Designing an antibody Fv against vitellogenin-1

The target is vitellogenin-1 (vit-1) of Caenorhabditis elegans, possibly a single domain: SVCKVQKNQIRTFDDVLYNTPLTTCYSLIAKDCSEEPTFAVLSKKTEKNSEEMIIKVIRGEQEIVAQLQNEEIRVKVDGKKILSEDYSAHQIERLGESDIVIELPEGEVRFDGYTIKTQLPSYSRKNQLCGLCGNNDDESTNEFYTSDNTETKDIEEFHRSYLLKNEECE

The starting Fv, with heavy (H:) and light (L:) chains each numbered sequentially: VH: EVQLVQSGAEVKKPGSSVKVSCKASGGTFSNYAISWVRQAPGQGLEWMGVIIPIFGTANYAQKFQGRVTITADESTSTAYMELSSLRSEDTAVYYCARGLYRGSYFDYWGQGTLVTVSS VL: NFMLTQPHSVSESPGKTVTISCTRSSGSIASYYVQWYQQRPGSAPTTVIYEDNQRPSGVPDRFSGSIDSSSNSASLTISGLKTEDEADYYCQSYDSSTHWVVFGGGTKLTVL

Backbone model:
């Protein structure tokens, strides 16, 4: 199962496509919402009118933040910039095209500044996943469960429930 | 320099079909979204649908679902819009327009193709 | 299923400022980008504002776009009006449920 975030659109794990008005505030893209969470993937735009994103991956106790700067992916782990020769020590791989792969406990995230692909096994975390990528339950109908697990047909309510708003973003 | 050049004007009878082409030059074709927009005489703009050639996926406005088919040929950098079961109210100028992606603004427009439906 | 409502026509004198409104009937205007297109008679539309307030290369800075969440509307403002600005203007945004492109009804600008 793959969830793709690109160009203000999301194609969910269950192959549902919709427009998402990502903002300069982080939104929860995909998360292990079991009682023992193992990962979370968040994203925000660099600017309101940009397709360029910043990704944050929480993996266990680590926080990995990546963004494209000057045509080069820049990575921070727990706030510290790391160089490409150190990526493997953090389970990050630089591919031959200007993008990276960040390993998850049972999957991976691929990111190039403009596209986020989160890949998980089809059996992994069924009905325990949450976020804008949906719950990966092999059903393409009614993907819109808010962060409190309430079904909605209002895509704005759905997006708001996963938005991490603060005074420094809009 | 990006240019979108459309096929010439057509006169059609009710019940028939029309296929309008839109050839792109001066840029990469397959990575962009191509939309079709029509304008009846004296009326406003009406969006019909979109294709992203590299994905081959087309989406259609509900009003045209079942009557419109949008396709693309990457080898010729040409998008096509075919509208079937034509009626007199389908008389319009049909435009193709390019966007960076599906849901982006249109950065280039074709010159328009007049389709006249008359008996 | 929403509409973008524009005034049918506006007019103003050369050198003055005009504002063309675009009001969204349901859903938030701020949830999706708003574009503005200019169309002269017999010509294809051209973009004058994209993504709320951005100008394509070649569009004069006297064209500006803005969003007003309180009135649920977008505005195109043209200052220093010139006779060449006489055209039809269309706003455009997106349906939140279907992802369709939706155009406003258009506004005829006359420069007297």
């Amino acid at each position: 199962s793959v969830c793709k975030v690109q160009k203000n659109q999301i194609r969910t794990f269950d192959d549902v496509l919709y427009n998402t008005p990502l903002t300069t505030c982080y939104s929860l893209i995909a998360k292990d919402c079991s009682e023992e969470p193992t990962f979370a993937v968040l994203s925000k735009k660099t600017e309101k009118n940009s397709e360029e994103m910043i990704i944050k991956v929480i993996r266990g106790e680590q926080e990995i933040v990546a963004q494209l700067q000057n045509e080069e992916i820049r990575v921070k782990v727990d706030g510290k910039k790391i160089l490409s020769e150190d990526y493997s020590a953090h389970q990050i791989e630089r591919l031959g095209e200007s993008d990276i792969v960040i390993e998850l406990p049972e999957g991976e995230v691929r990111f190039d500044g403009y596209t986020i692909k989160t890949q998980l096994p089809s059996y992994s975390r069924k009905n325990q996943l949450c976020g804008l990528c949906g719950n990966n339950d092999d059903e393409s109908t009614n993907e819109f469960y808010t962060s409190d697990n309430t079904e909605t047909k209002d895509i704005e309510e759905f997006h708001r429930s996963y938005l991490l708003k603060n005074e420094e973003c809009e | 320099e990006v240019q979108l050049v459309q096929s010439g004007a057509e006169v059609k009878k009710p019940g028939s079909s029309v296929k309008v082409s839109c050839k792109a030059s001066g840029g990469t074709f397959s990575n962009y979204a191509i939309s079709w927009v029509r304008q009846a005489p004296g009326q406003g703009l009406e969006w019909m649908g979109v294709i992203i050639p590299i994905f081959g996926t087309a989406n259609y406005a509900q009003k045209f679902q079942g009557r419109v088919t949008i396709t693309a040929d990457e080898s010729t950098s040409t998008a096509y819009m075919e509208l079937s079961s034509l009626r007199s109210e389908d008389t319009a100028v049909y435009y193709c327009a390019r966007g960076l992606y599906r849901g982006s603004y249109f950065d280039y427009w074709g010159q328009g193709t007049l389709v006249t439906v008359s008996s | 299923n929403f509409m973008l409502t524009q005034p049918h026509s506006v007019s103003e004198s050369p050198g003055k400022t005009v504002t063309i409104s675009c009001t969204r009937s349901s859903g938030s205007i701020a949830s999706y980008y708003v574009q503005w297109y200019q169309q002269r008679p017999g010509s294809a539309p051209t973009t004058v504002i994209y993504e709320d307030n951005q100008r394509p290369s070649g569009v004069p800075d006297r064209f500006s776009g803005s969003i007003d969440s309180s009135s649920n509307s977008a505005s195109l403002t043209i200052s220093g009006l010139k006779t060449e600005d006489e055209a039809d203007y269309y706003c455009q945004s997106y349906d939140s449920s279907t992802h369709w492109v939706v155009f406003g009804g258009g506004t005829k600008l006359t420069v007297l």

All structures and binding effects here are computed rather than measured.

1. What do H:Phe55Trp in CDR-H2 and H:Leu100Lys in CDR-H3 do to the starting design? The modelled interaction stays equally poor. With or without the larger ring and added positive charge, the Fv has no reliable placement on the target. The start remains the parent sequence.

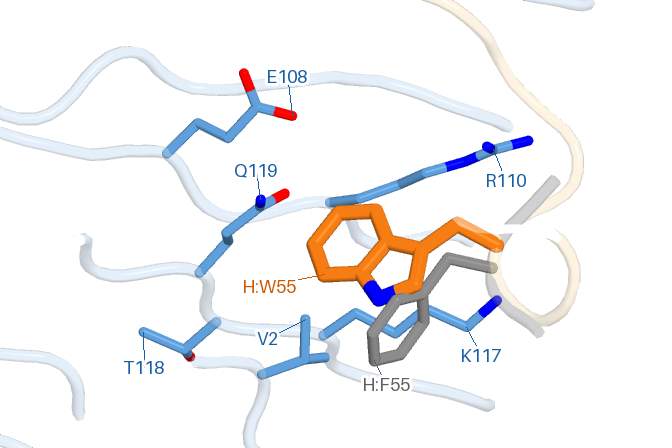
H:Phe55Trp near target Glu108, Arg110 and Lys117, with the old binder overlaid on the new pose (old side chain gray, new orange, target residues blue). Dashes in these pictures mark polar contacts in a single prediction; the text goes by what most predictions agree on, which may be fewer bonds.

2. How do H:Thr28Pro and H:Asn31Asp in CDR-H1 fare with H:Tyr105Ala in CDR-H3? Predicted binding is as poor as before. Adding a rigid proline and an acid while removing a ring yields no convincing binding mode, and the changes are dropped.

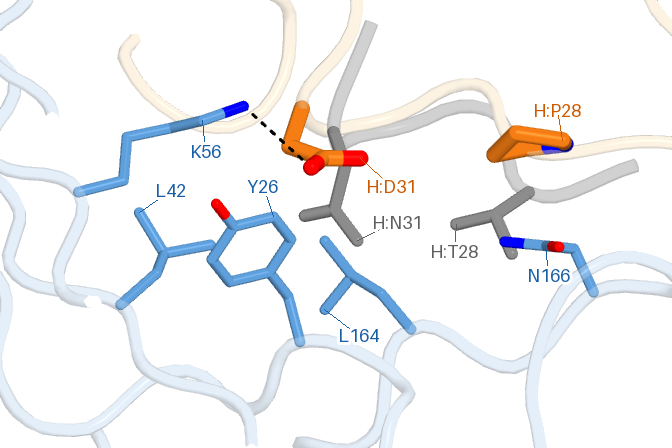
H:Asn31Asp and H:Thr28Pro, overlaid on the new pose, near target Tyr26, Lys56 and Asn166.

3. What if H:Asn31Thr accompanies H:Leu100Lys? This variant is expected to be an equally poor binder. Its position on the target remains uncertain, and the parent sequence stands.

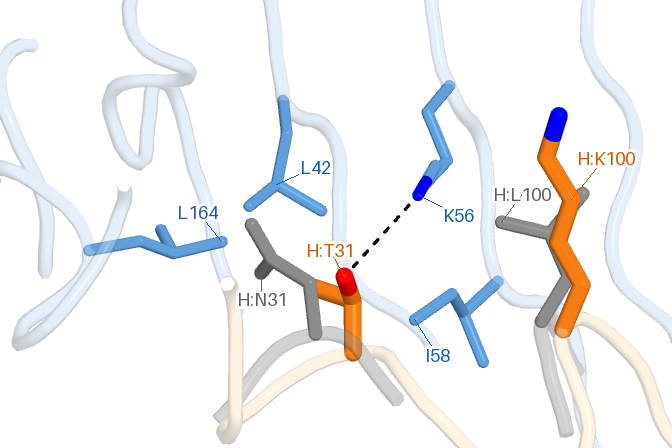
H:Asn31Thr and H:Leu100Lys, overlaid on the new pose, near target Leu42, Lys56 and Ile58.

4. And if H:Leu100Lys is paired with H:Ile52Val in CDR-H2? The prediction is again no better. The shorter hydrophobic side chain and the lysine leave the docking unresolved, so neither is kept.

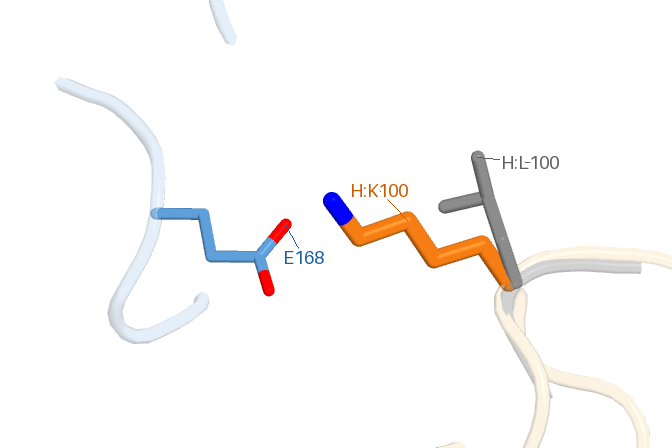
H:Leu100Lys, overlaid on the new pose, with target Glu168.

5. What comes of combining H:Ala58Pro, H:Gly99Ala, H:Tyr105Ala and L:Thr98Asn? The modelled interaction gets much stronger, and this becomes the parent sequence. The Fv now docks in a defined way, yet H:Pro58 in CDR-H2 and the new CDR-H3 alanines make no lasting target contact, while L:Asn98 in CDR-L3 only grazes target Glu61. Introducing proline and replacing glycine both restrict a backbone, so the gain may come from loop shape. No single change can be credited.

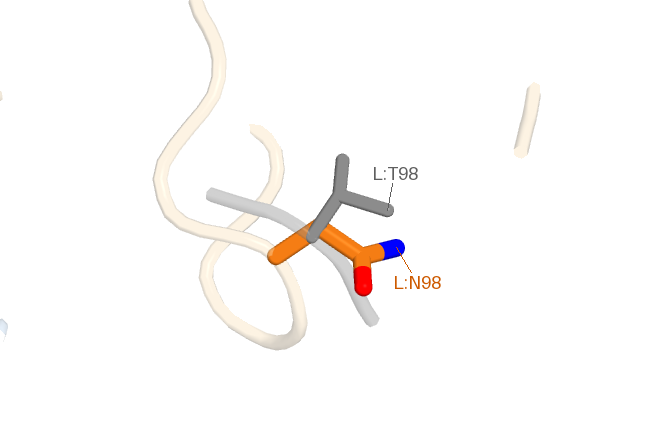
L:Thr98Asn, with the old binder overlaid on the new pose.

6. How does L:Ala30Trp in CDR-L1 fare? It is predicted to be damaging and is discarded. Both residues hydrogen-bond to target Lys80 through their backbone, so the bulky ring adds no contact of its own. Elsewhere, H:Ile54 loses its packing against target Leu28 and Leu42, and H:Tyr32 its hydrogen bond to target Glu168. These losses may outweigh new heavy-chain contacts with target Gly60, Asp78 and Asn166.

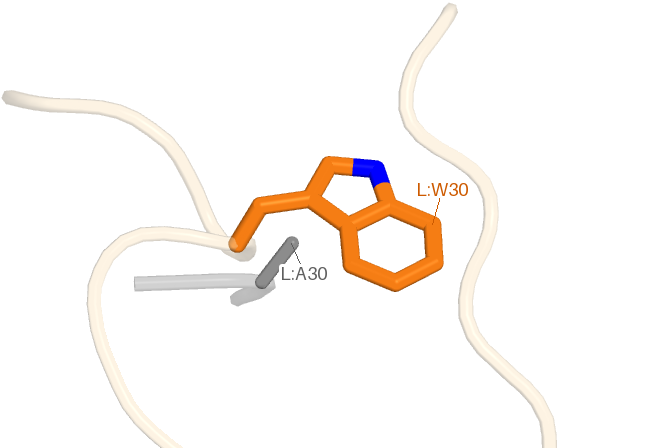
A close-up of L:Ala30Trp.

7. What does H:Leu100Lys do alone in this parent sequence? The variant is expected to be a stronger binder, and the lysine is carried forward. Like leucine, it only brushes target Lys56 and Glu63, and hydrogen bonds from other residues to target Glu61 and Glu168 disappear, so the contacts do not explain the gain. Positive charge may suit the acidic surroundings once the Fv is docked, which would fit the lack of benefit in variants 1, 3 and 4.

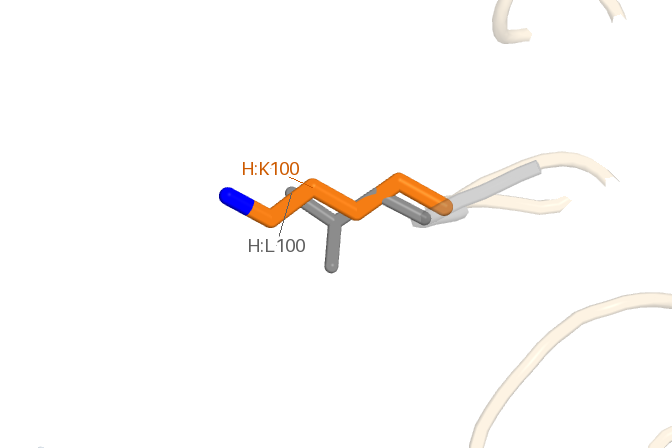
A close-up of H:Leu100Lys.

8. What happens with H:Gly27Leu, H:Asn31Arg, H:Ile54Tyr and L:His99Arg together? The modelled interaction gets much weaker, and the parent sequence is retained. Previously, H:Ile54 lay against target Leu28, Leu42 and Leu164, H:Asn31 met target Lys56 and Leu164, and L:His99 rested on target Glu61 and Gln62. Now the Fv sits differently: H:Arg31 reaches target Cys33 and Asn149, L:Arg99 forms a salt bridge with target Asp148, and H:Leu27 and H:Tyr54 find no stable partner. The larger side chains may not fit the original site, though their effects cannot be separated.

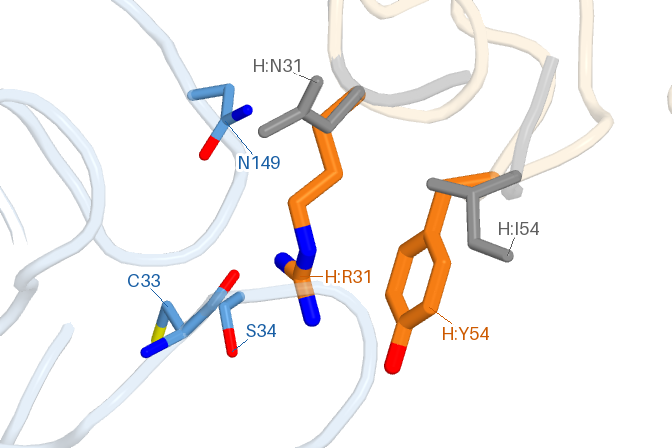
H:Asn31Arg and H:Ile54Tyr, overlaid on the new pose, with target Cys33, Ser34 and Asn149.

9. What is the effect of H:Arg102Lys in CDR-H3? It is predicted to be severely damaging, so arginine stays. H:Arg102 lies against target Glu61 and Asp78, hydrogen-bonds to the backbone of that glutamate, and bonds through its own backbone to target Glu63. With lysine, no dependable binding mode remains. Since the charge is unchanged, arginine's flat guanidinium group and its hydrogen-bonding geometry probably matter.

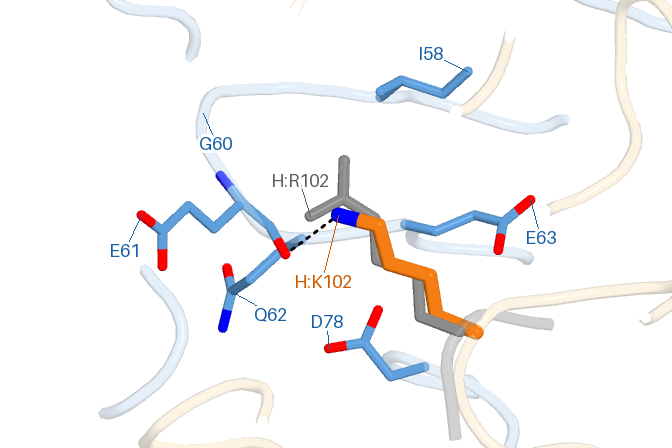
H:Arg102Lys among target Glu61, Glu63 and Asp78.

10. What follows from H:Thr28Pro, H:Asn31Asp, H:Val50Ala, L:Tyr32Asn and L:Trp100Leu? The set is predicted to be advantageous and gives the new parent sequence. H:Asp31 keeps the backbone hydrogen bond to target Lys56, adds a salt bridge to it, and rests on target Tyr26 instead of Leu164. H:Pro28 extends threonine's packing on target Asn166 to Glu168, and the H:Gly27 backbone bonds to target Glu167. L:Asn32 gives up tyrosine's hold on target Asp78 and only skims Lys80, while H:50 and L:100 lack steady target contact before and after. The charge pair plausibly helps but is not isolated, and the same CDR-H1 changes did not rescue variant 2.

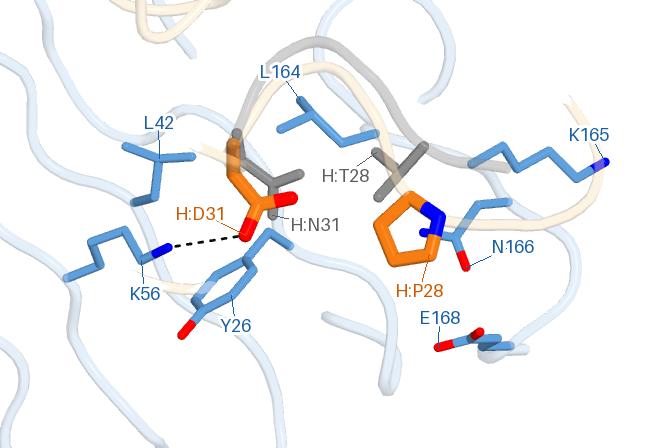
H:Asn31Asp and H:Thr28Pro with target Tyr26, Lys56, Asn166 and Glu168.

11. How does H:Tyr101Leu in CDR-H3 compare? It is predicted to be tolerated, with no clear gain, and is not adopted. Leucine preserves packing on target Glu63, Val65 and Gly79 but not Lys76, and some contacts shift elsewhere. A nonpolar side chain seems able to do most of the ring's work.

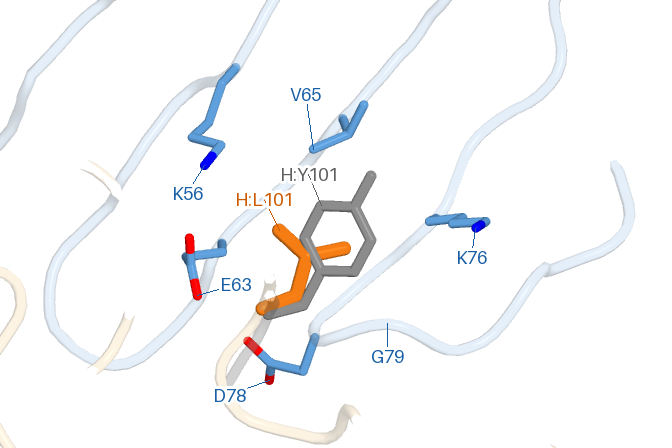
H:Tyr101Leu beside target Glu63, Val65, Lys76 and Gly79.

12. What about H:Thr57Ile in CDR-H2 with L:Ser97Asp and L:Leu100Ile in CDR-L3? The modelled interaction is about the same, leaving the parent sequence in place. Lacking a hydroxyl, H:Ile57 trades threonine's hydrogen bond to the backbone of target Pro37 for packing on that proline, perhaps an even exchange. Neither light-chain position consistently meets the target.

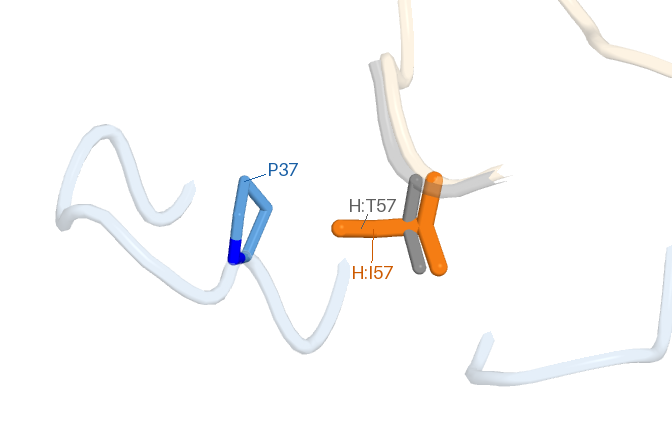
H:Thr57Ile next to target Pro37.

13. What if L:Ser97Asp and L:Leu100Ile come with L:Val102Ile? These changes are predicted to be tolerated, without advantage, and are not kept. None of these CDR-L3 positions holds a target contact before or after, which probably explains the neutral result.

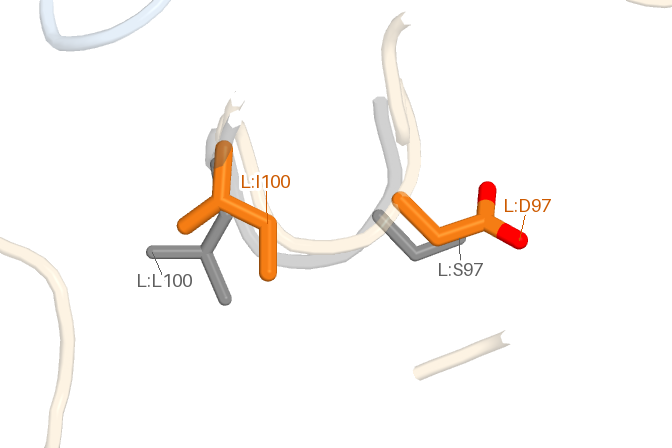
A close-up of L:Ser97Asp and L:Leu100Ile.

14. What does L:Tyr94Asn in CDR-L3 do? This variant is expected to be a weaker binder, so tyrosine stays. Tyrosine rests against target Asp78, whereas the shorter asparagine makes no sustained contact. H:Phe55 also loses its packing on target Gly60, and H:Tyr101 on target Lys76, suggesting that the ring helps seat the wider interface.

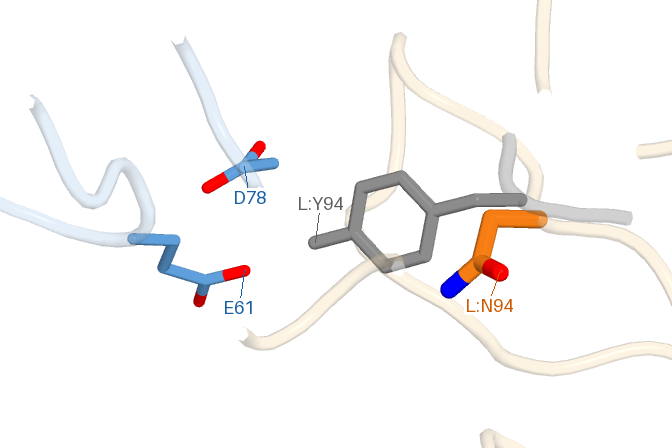
L:Tyr94Asn with target Glu61 and Asp78.

The best design overall is variant 10, which includes the changes from variants 5 and 7 and is expected to be a much stronger binder than the start: VH: EVQLVQSGAEVKKPGSSVKVSCKASGGPFSDYAISWVRQAPGQGLEWMGAIIPIFGTPNYAQKFQGRVTITADESTSTAYMELSSLRSEDTAVYYCARAKYRGSAFDYWGQGTLVTVSS VL: NFMLTQPHSVSESPGKTVTISCTRSSGSIASNYVQWYQQRPGSAPTTVIYEDNQRPSGVPDRFSGSIDSSSNSASLTISGLKTEDEADYYCQSYDSSNHLVVFGGGTKLTVL

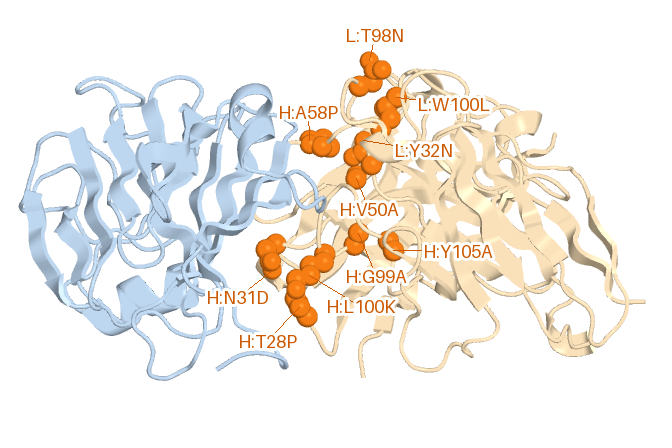
The final complex, with the target pale blue, the binder pale orange and side chains that differ from the start as orange spheres.

What does this target want from a binder? The predictions favor arginine at H:102, facing the target's acidic Glu61, Glu63 and Asp78, supported by tyrosine at L:94 and lysine at H:100. Either tyrosine or leucine serves at H:101, against target Val65.

With less direct evidence, they favor hydrophobic side chains in CDR-H2: H:Ile54 on target Leu28, Leu42 and Leu164, and H:Phe55 on target Pro37, Phe39 and Ile58. The same caution applies to an acid at H:31 opposite target Lys56, proline at H:28, and the possibly loop-shaping set containing H:Pro58, H:Ala99 and H:Ala105.

The predictions argue against lysine at H:102, asparagine at L:94, tryptophan at L:30, where the backbone makes the contact, and enlarging H:27, H:31, H:54 and L:99 all at once.